The binder, a nanobody, covers a helix, several loops and adjoining strands on an iron chaperone from Bifidobacterium tsurumiense.

Target: MTENAVDAKLIEEYIAEQPEERQAILRKVHETIDAAIGQYTATMAYGMPTYRGRRNIIHFASQKHLLGIYPGSQAIVQFAEELKPYKTSKGAIQFPFDKPIPYELIGRIAKWGYGQQS

Starting nanobody: QVQLQESGGGLEQAGDSLRLSCAASGLTVSSYLMGWFRQAPGKEREFVAYIFARGGTTYYTNSVKGRFTISRDNAKNTVYLQMNSLKPEDTAVYYCARLETPVEGGELEPRDYWGQGTQVTVSS

Structure prediction before any mutation:
């Protein structure tokens, strides 16, 4: 199924504007979220890639020192135990670029958020 | 201090052209992701077009591709939406926006700035 591929151009344009050394990581973040959440519309809420189902499910941002993941506060509560090694806030998770990015965890968070909108 | 003021909306017939303007103050339009959005009665606000800060690359929703053009004039600090071949389904309030990511390490909070909107009505 390639219905999400039309929206991928928007996210690729965002990634292409980021520093070259970040782009491989950001593409893998996108691929992980795309695989996890089935149907979505891509948009740029809050100036960052946004995966929207019935409502916004998850966002990511390339920031100076960290990958910001914004899955919403319910997801952060749900995954609190697994997120203990990371700095979090009410609606954001911080993944420093100088540490391994936990793609599998990101994918599970996205999949969980997708399931909550049903 | 940031202000975005849309103008140029009006009543048009199908097939007509219209240019919307978004005059900005308190920000430099070439430094941010800028966009046009629209909201038809009873529908959610949807994106229409983006112009990216770096390089000025543009992106359009499928329903307007080939008909609408987003551009900017840095000297006038203004973003435009040229709308050609207007259709009744283009009827909406059109909003200009500055889109900005959250501060590093910060919360997901509204940092986007929106104008007040300009009405475009296209009759058949």
């Amino acid at each position: 199924m390639t219905e999400n591929a039309v929206d991928a151009k928007l996210i690729e344009e965002y990634i292409a504007e980021q520093p070259e050394e970040r782009q491989a990581i950001l593409r893998k973040v996108h691929e992980t979220i795309d695989a996890a959440i089935g149907q979505y519309t891509a948009t740029m809420a809050y100036g960052m890639p946004t995966y929207r189902g019935r409502r916004n499910i998850i966002h990511f941002a390339s920031q100076k020192h960290l990958l910001g993941i914004y899955p919403g506060s319910q997801a952060i509560v749900q995954f609190a135990e697994e997120l203990k090694p990371y700095k979090t806030s009410k609606g954001a998770i911080q993944f420093p670029f100088d540490k391994p990015i936990p793609y599998e965890l990101i994918g599970r968070i996205a999949k969980w958020g997708y399931g909550q909108q049903s | 201090q940031v202000q975005l003021q849309e103008s140029g909306g009006g009543l048009e017939q199908a097939g007509d052209s219209l240019r919307l303007s978004c005059a900005a103050s308190g920000l430099t339009v070439s430094s941010y992701l800028m966009g046009w959005f629209r909201q038809a009665p009873g529908k959610e606000r949807e994106f229409v077009a983006y112009i990216f800060a770096r390089g000025g690359t543009t992106y359009y929703t499928n329903s307007v591709k080939g008909r609408f053009t987003i551009s900017r004039d840095n000297a006038k600090n203004t973003v435009y939406l040229q709308m050609n071949s207007l259709k009744p389904e283009d009827t909406a309030v059109y909003y200009c926006a500055r889109l900005e990511t959250p501060v590093e390490g910060g919360e997901l909070e509204p940092r986007d700035y929106w104008g007040q909107g300009t009405q475009v009505t296209v009759s058949s």

All structures and binding outcomes here are computed, not measured. Each step makes swaps in the template, the best design so far. Numbering runs sequentially along each chain, without an antibody scheme.

## Step 1

Consider E104L+E109V+D112Y. Does it raise, lower, or preserve binding?

Prediction: Lowers it. In the binder's CDR3, E104 hydrogen-bonds to the target backbone at K64, H65 and L66, which a leucine side chain cannot do. That may explain the loss, though the other swaps, both near target Y46, could contribute. The starting design remains the template.

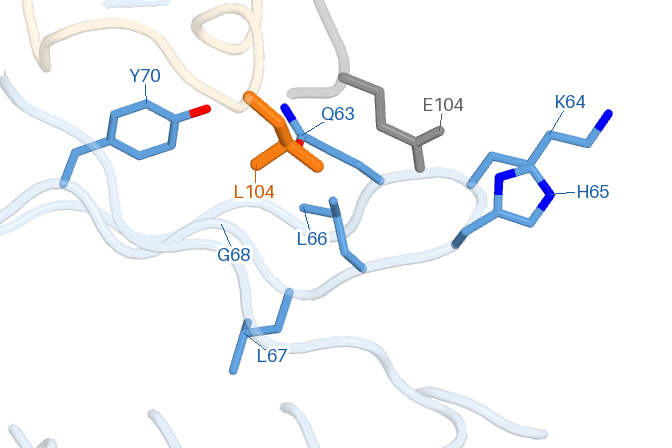
E104L by target Q63 to L66, with the old side chain gray, the new orange and the target blue. These views use one predicted model apiece and draw its polar contacts as dashes; the text goes by what most predictions agree on, which may be fewer bonds.

## Step 2

If I introduce R54Y+G55D+Y59G, does binding go down?

Prediction: Yes, sharply. Glycine removes the ring that rests against target K9 and L10, while the other swaps remove a positive charge and add a negative one beside target E17. Either change could hurt.

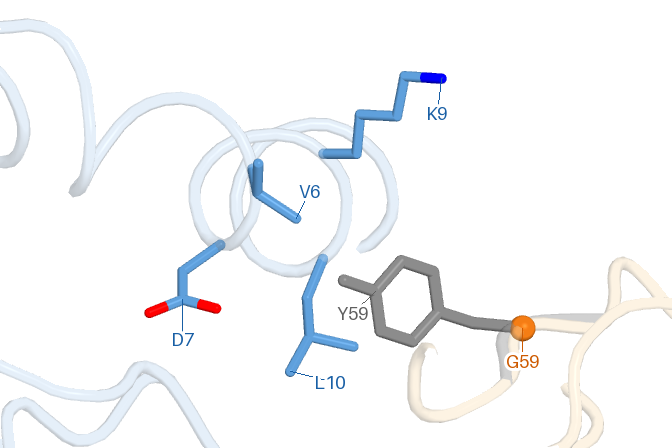
Y59G near target V6, K9 and L10.

## Step 3

Is T57K+P102Q+P110L a gain or a loss for binding?

Prediction: Seemingly a loss. Binder P102 sits against target M48 and Y70, T57 meets target E13, and P110 grazes target Y46. Removing two prolines may loosen CDR3, but the variant has no reliable placement to confirm this.

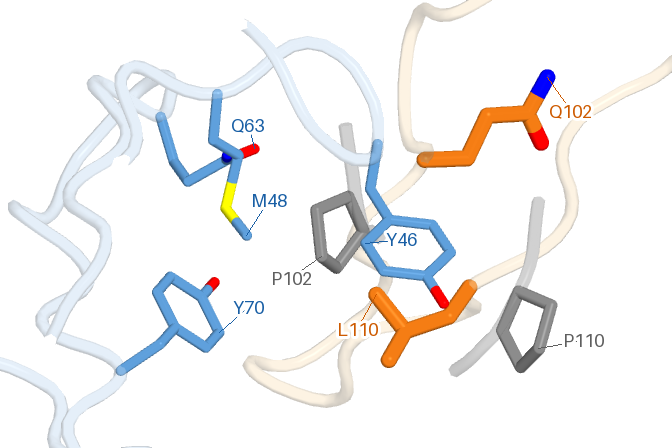
P102Q+P110L with target Y46, M48 and Y70.

## Step 4

Is Y50V+R54H+G106I worse at binding than the template?

Prediction: Yes, far worse. Binder Y50 lies against target L10 and M44 and hydrogen-bonds to T43 and the M44 backbone. Valine lacks both the reach and the hydroxyl, a plausible cost that cannot be separated from the other swaps.

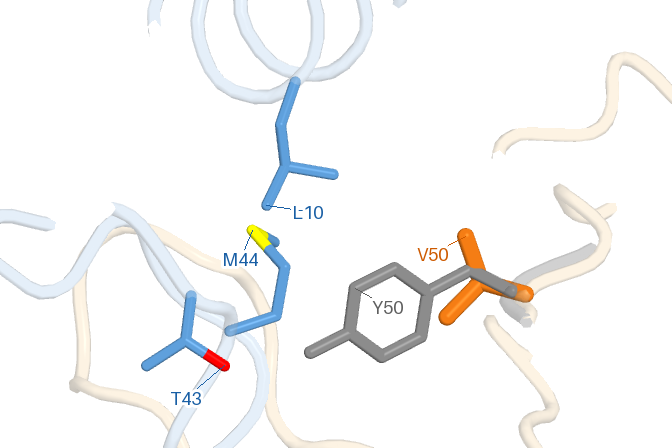
Y50V beside target L10, T43 and M44.

## Step 5

Consider Y59M+T101M+P102Y. Does binding rise, fall, or hold?

Prediction: It falls steeply. Binder T101 pairs backbone to backbone with target Y46, and the P102 backbone bonds to target Q63. Bulkier residues may spoil this close approach, while Y59M takes a ring away from the target helix.

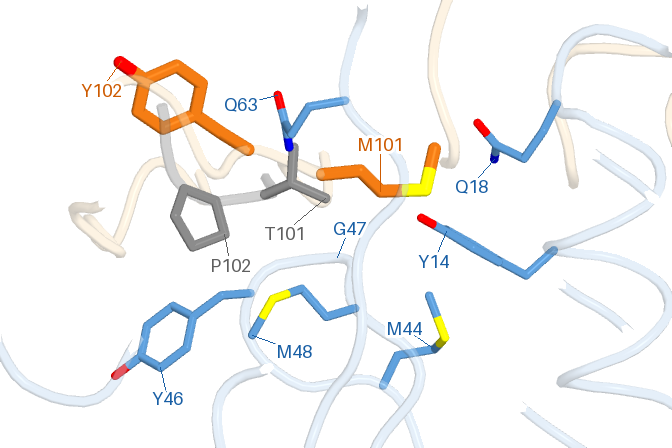
T101M+P102Y near target Y46, M48 and Q63.

## Step 6

If I introduce F52L, does binding drop?

Prediction: Yes, by a lot. In CDR2, binder F52 nestles among L10, E13, Y14 and E17 of the target helix. Leucine is also hydrophobic, so this lone swap suggests that the site needs the ring's size and flat shape.

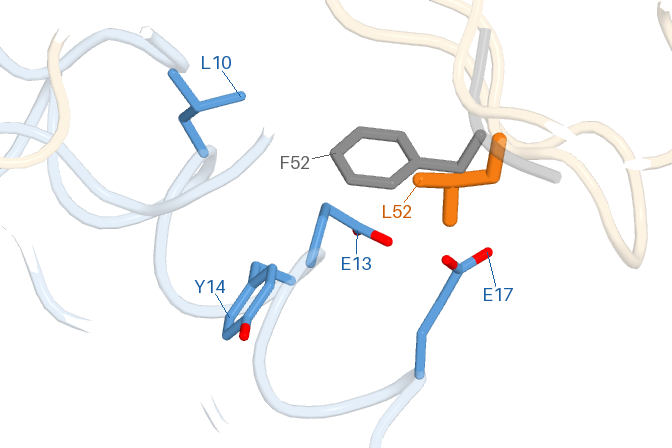
F52L among target L10, E13, Y14 and E17.

## Step 7

Would you call L33E+F52H+P102I a gain or a loss?

Prediction: Seemingly a large loss. Binder L33 touches target M44, so glutamate puts a charge against a greasy side chain. Histidine makes position 52 more polar, and isoleucine removes proline's constraint at 102. Any of these could be responsible.

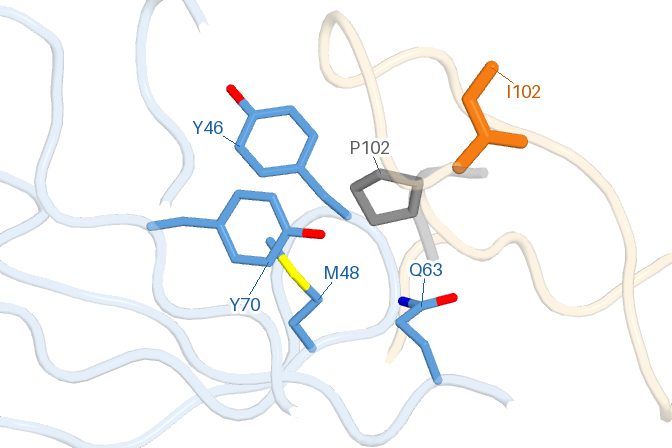
P102I beside target M48, Q63 and Y70.

## Step 8

Does T57H bind worse than the template?

Prediction: No, it is about equivalent. Histidine keeps threonine's contact with target E13 and adds a hydrogen bond to it, while the binder's G106 backbone gains one to target Y70. The added bonds bring no clear benefit, and the swap is not kept.

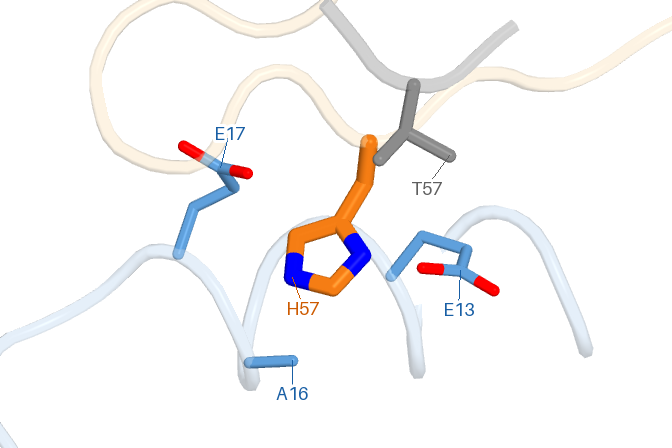
T57H with target E13, A16 and E17.

## Step 9

Consider F52I+E100D+E107V. Does it raise, lower, or preserve binding?

Prediction: Lowers it greatly. Binder position 52 again loses its ring. Valine also cannot reproduce E107's hydrogen bonds to target S89 and the backbone of K90 and G91, so two separate patches probably suffer.

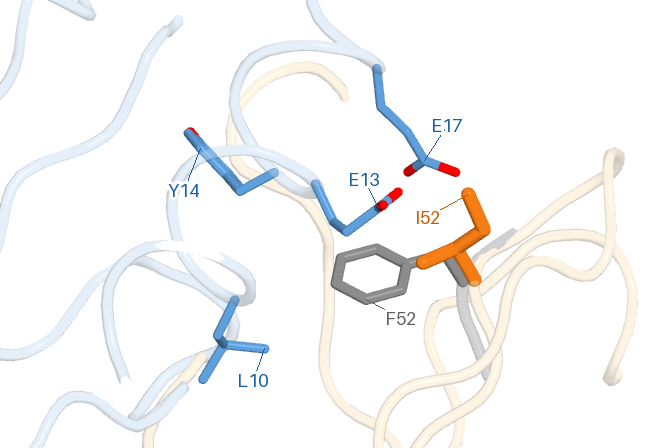
F52I among target L10, E13, Y14 and E17.

## Step 10

If I introduce R54K+L99D+P102S, does binding go down?

Prediction: Yes, it plunges. Lysine preserves the charge beside target E17, but aspartate brings an acid near target M44, and serine offers target M48 and Y70 less nonpolar surface. No single swap can be blamed.

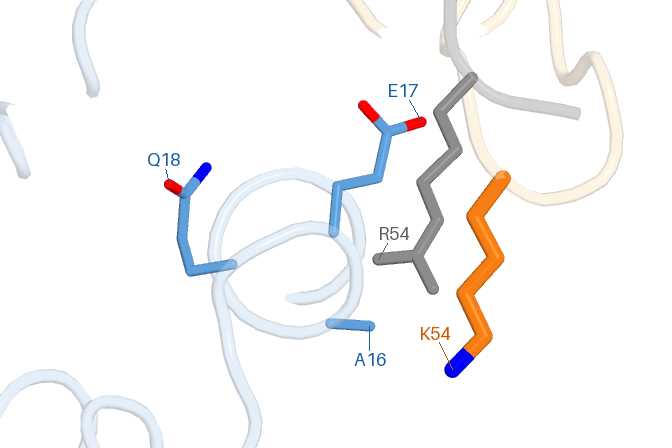
R54K beside target A16, E17 and Q18.

## Step 11

In your view, is R54N a gain or a loss?

Prediction: Seemingly a heavy loss. Binder R54 lies along target E17 and hydrogen-bonds with it, whereas the variant finds no dependable pose. Asparagine is shorter and neutral, suggesting that length, positive charge or both matter here.

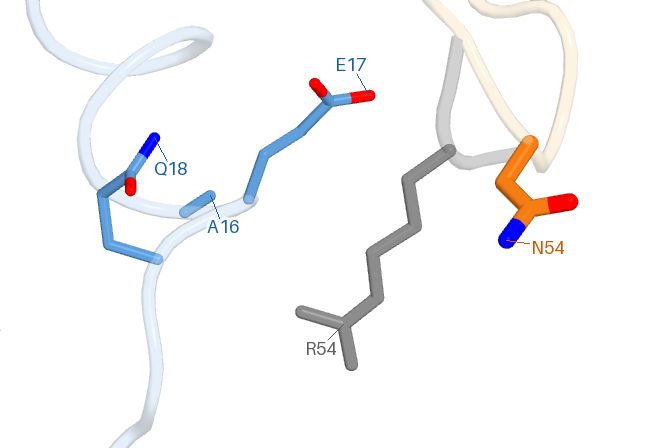
R54N beside target A16, E17 and Q18.

## Step 12

Is L33P+P102T+G105N worse at binding than the template?

Prediction: Yes, it is worse. The swaps alter the binder's contacts with target M44, M48 and Y70, and add a side chain near target Q63 and Q94. Poorer packing or changed loop shapes could be the cause.

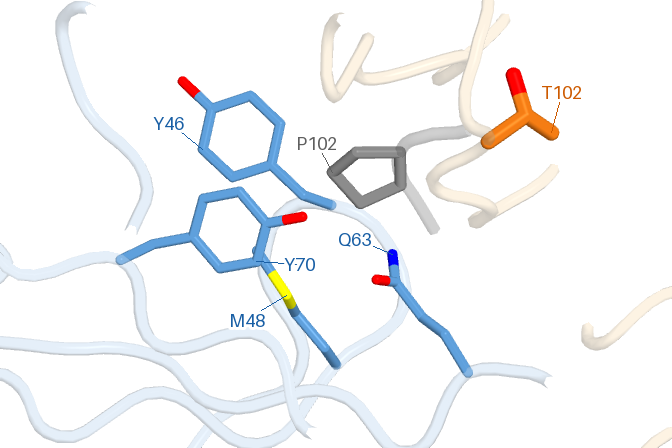
P102T near target M48, Q63 and Y70.

## Step 13

Consider G55Y. Does binding rise, fall, or hold?

Prediction: It rises. Glycine only brushes target E17, whereas tyrosine rests against it and makes a backbone hydrogen bond to it. The ring probably helps by covering more of the helix end. This variant becomes the template.

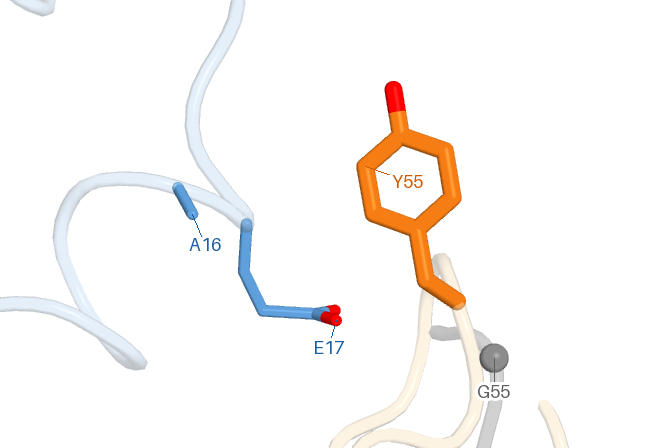
G55Y with target A16 and E17.

## Step 14

If I introduce Y59F+E100A+E109V, does binding drop?

Prediction: Yes, sharply. Binder F59 keeps target K9 and L10 and also reaches V6 and E13, but binder F52 loses touch with L10. Binder A100 and V109 only skim target Y46. These modest shifts do not explain so large a drop, and the swaps are discarded.

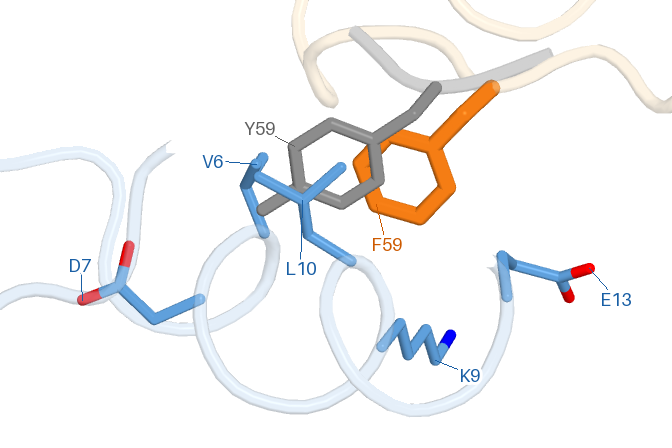
Y59F with target V6, K9, L10 and E13.

## Step 15

Would you judge T101W+E104N+R111V a gain or a loss?

Prediction: Seemingly a major loss. Tryptophan may crowd the spot where binder T101 meets target Y46, G47 and M48. Asparagine lacks E104's charge and reach toward the target's K64 and H65 backbone. Binder R111 has no consistent contact to lose.

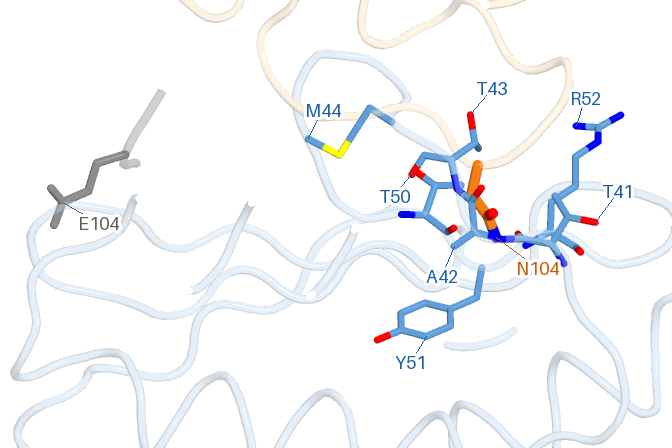
E104N overlaid on the template's pose, with target T41 to M44 and T50 to R52 drawn.

## Step 16

Is A53P+R54K+Y59F worse at binding than the template?

Prediction: No, it is better. Binder P53 trades a backbone hydrogen bond for packing against target E17, and K54 retains arginine's contacts there. F59 extends to target E13, while binder F52 gains target M44 and T57 bonds to E13. Proline may steady CDR2, though its effect is not isolated. All three swaps join the template.

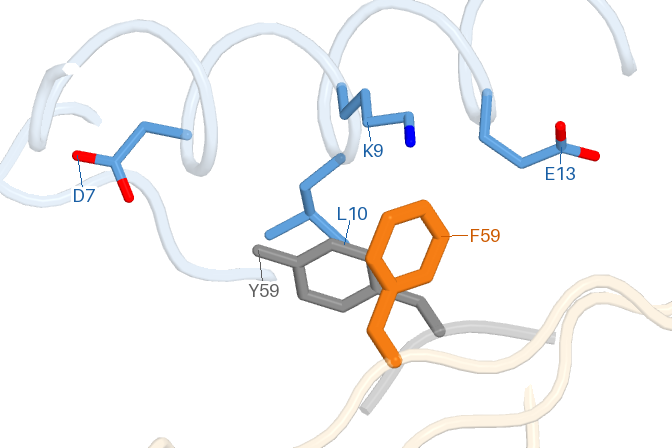
Y59F beside target K9, L10 and E13.

## Step 17

Consider E100A+E109V+P110Y. Does it raise, lower, or preserve binding?

Prediction: Raises it. Binder Y110 takes over proline's contact with target Y46, A100 and V109 stay peripheral, and T101 gains contact with target M48. An aromatic neighbor and fewer nearby acids may suit Y46. All three swaps are kept.

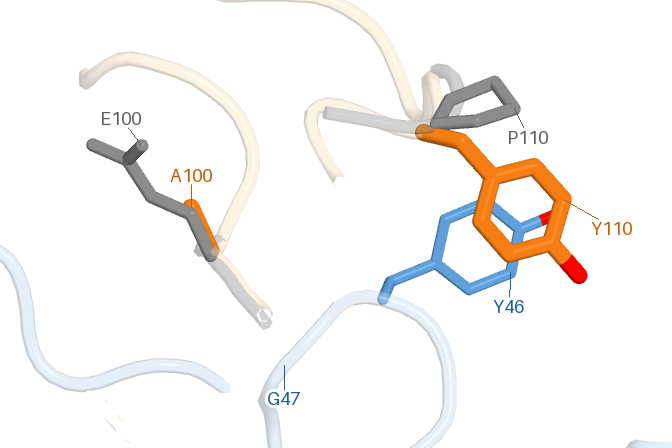
E100A+P110Y with target Y46 and G47.

## What this target wants

The best design carries A53P+R54K+G55Y+Y59F+E100A+E109V+P110Y. It is predicted to bind far better than the start, with a confidently modelled interface.

Final nanobody: QVQLQESGGGLEQAGDSLRLSCAASGLTVSSYLMGWFRQAPGKEREFVAYIFPKYGTTFYTNSVKGRFTISRDNAKNTVYLQMNSLKPEDTAVYYCARLATPVEGGELVYRDYWGQGTQVTVSS

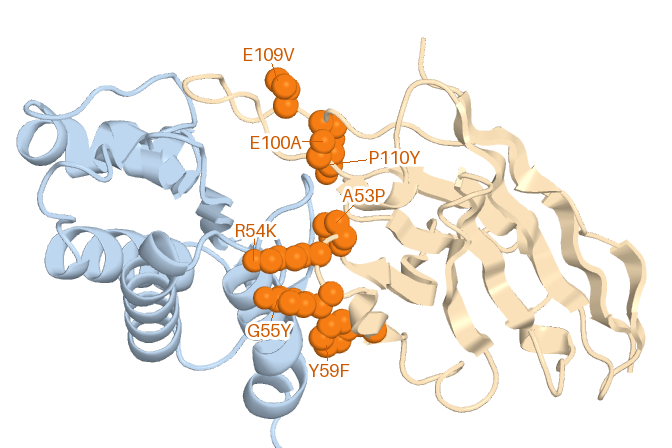
The final complex, with the target pale blue, the binder pale orange and changed side chains as orange spheres.

Along the target helix, the predictions favor aromatic binder residues at 50, 52, 55 and 59, with a long, positive side chain at 54 beside target E17. Single swaps support F52 over leucine, R54 over asparagine and Y55 over glycine. Hydrophobic L33 stays against target M44.

In CDR3, where the evidence comes from combined swaps, they favor compact T101 and P102 against target M48, glutamates at 104 and 107 to bond with target loop backbones, and L108 and Y110 against target Y46.

They argue against shrinking the helix-facing rings, adding charge beside target M44, enlarging binder T101, or replacing P102 or E104. Context matters too: Y59F+E100A+E109V is a large predicted loss on one template, yet all three swaps appear in the best design.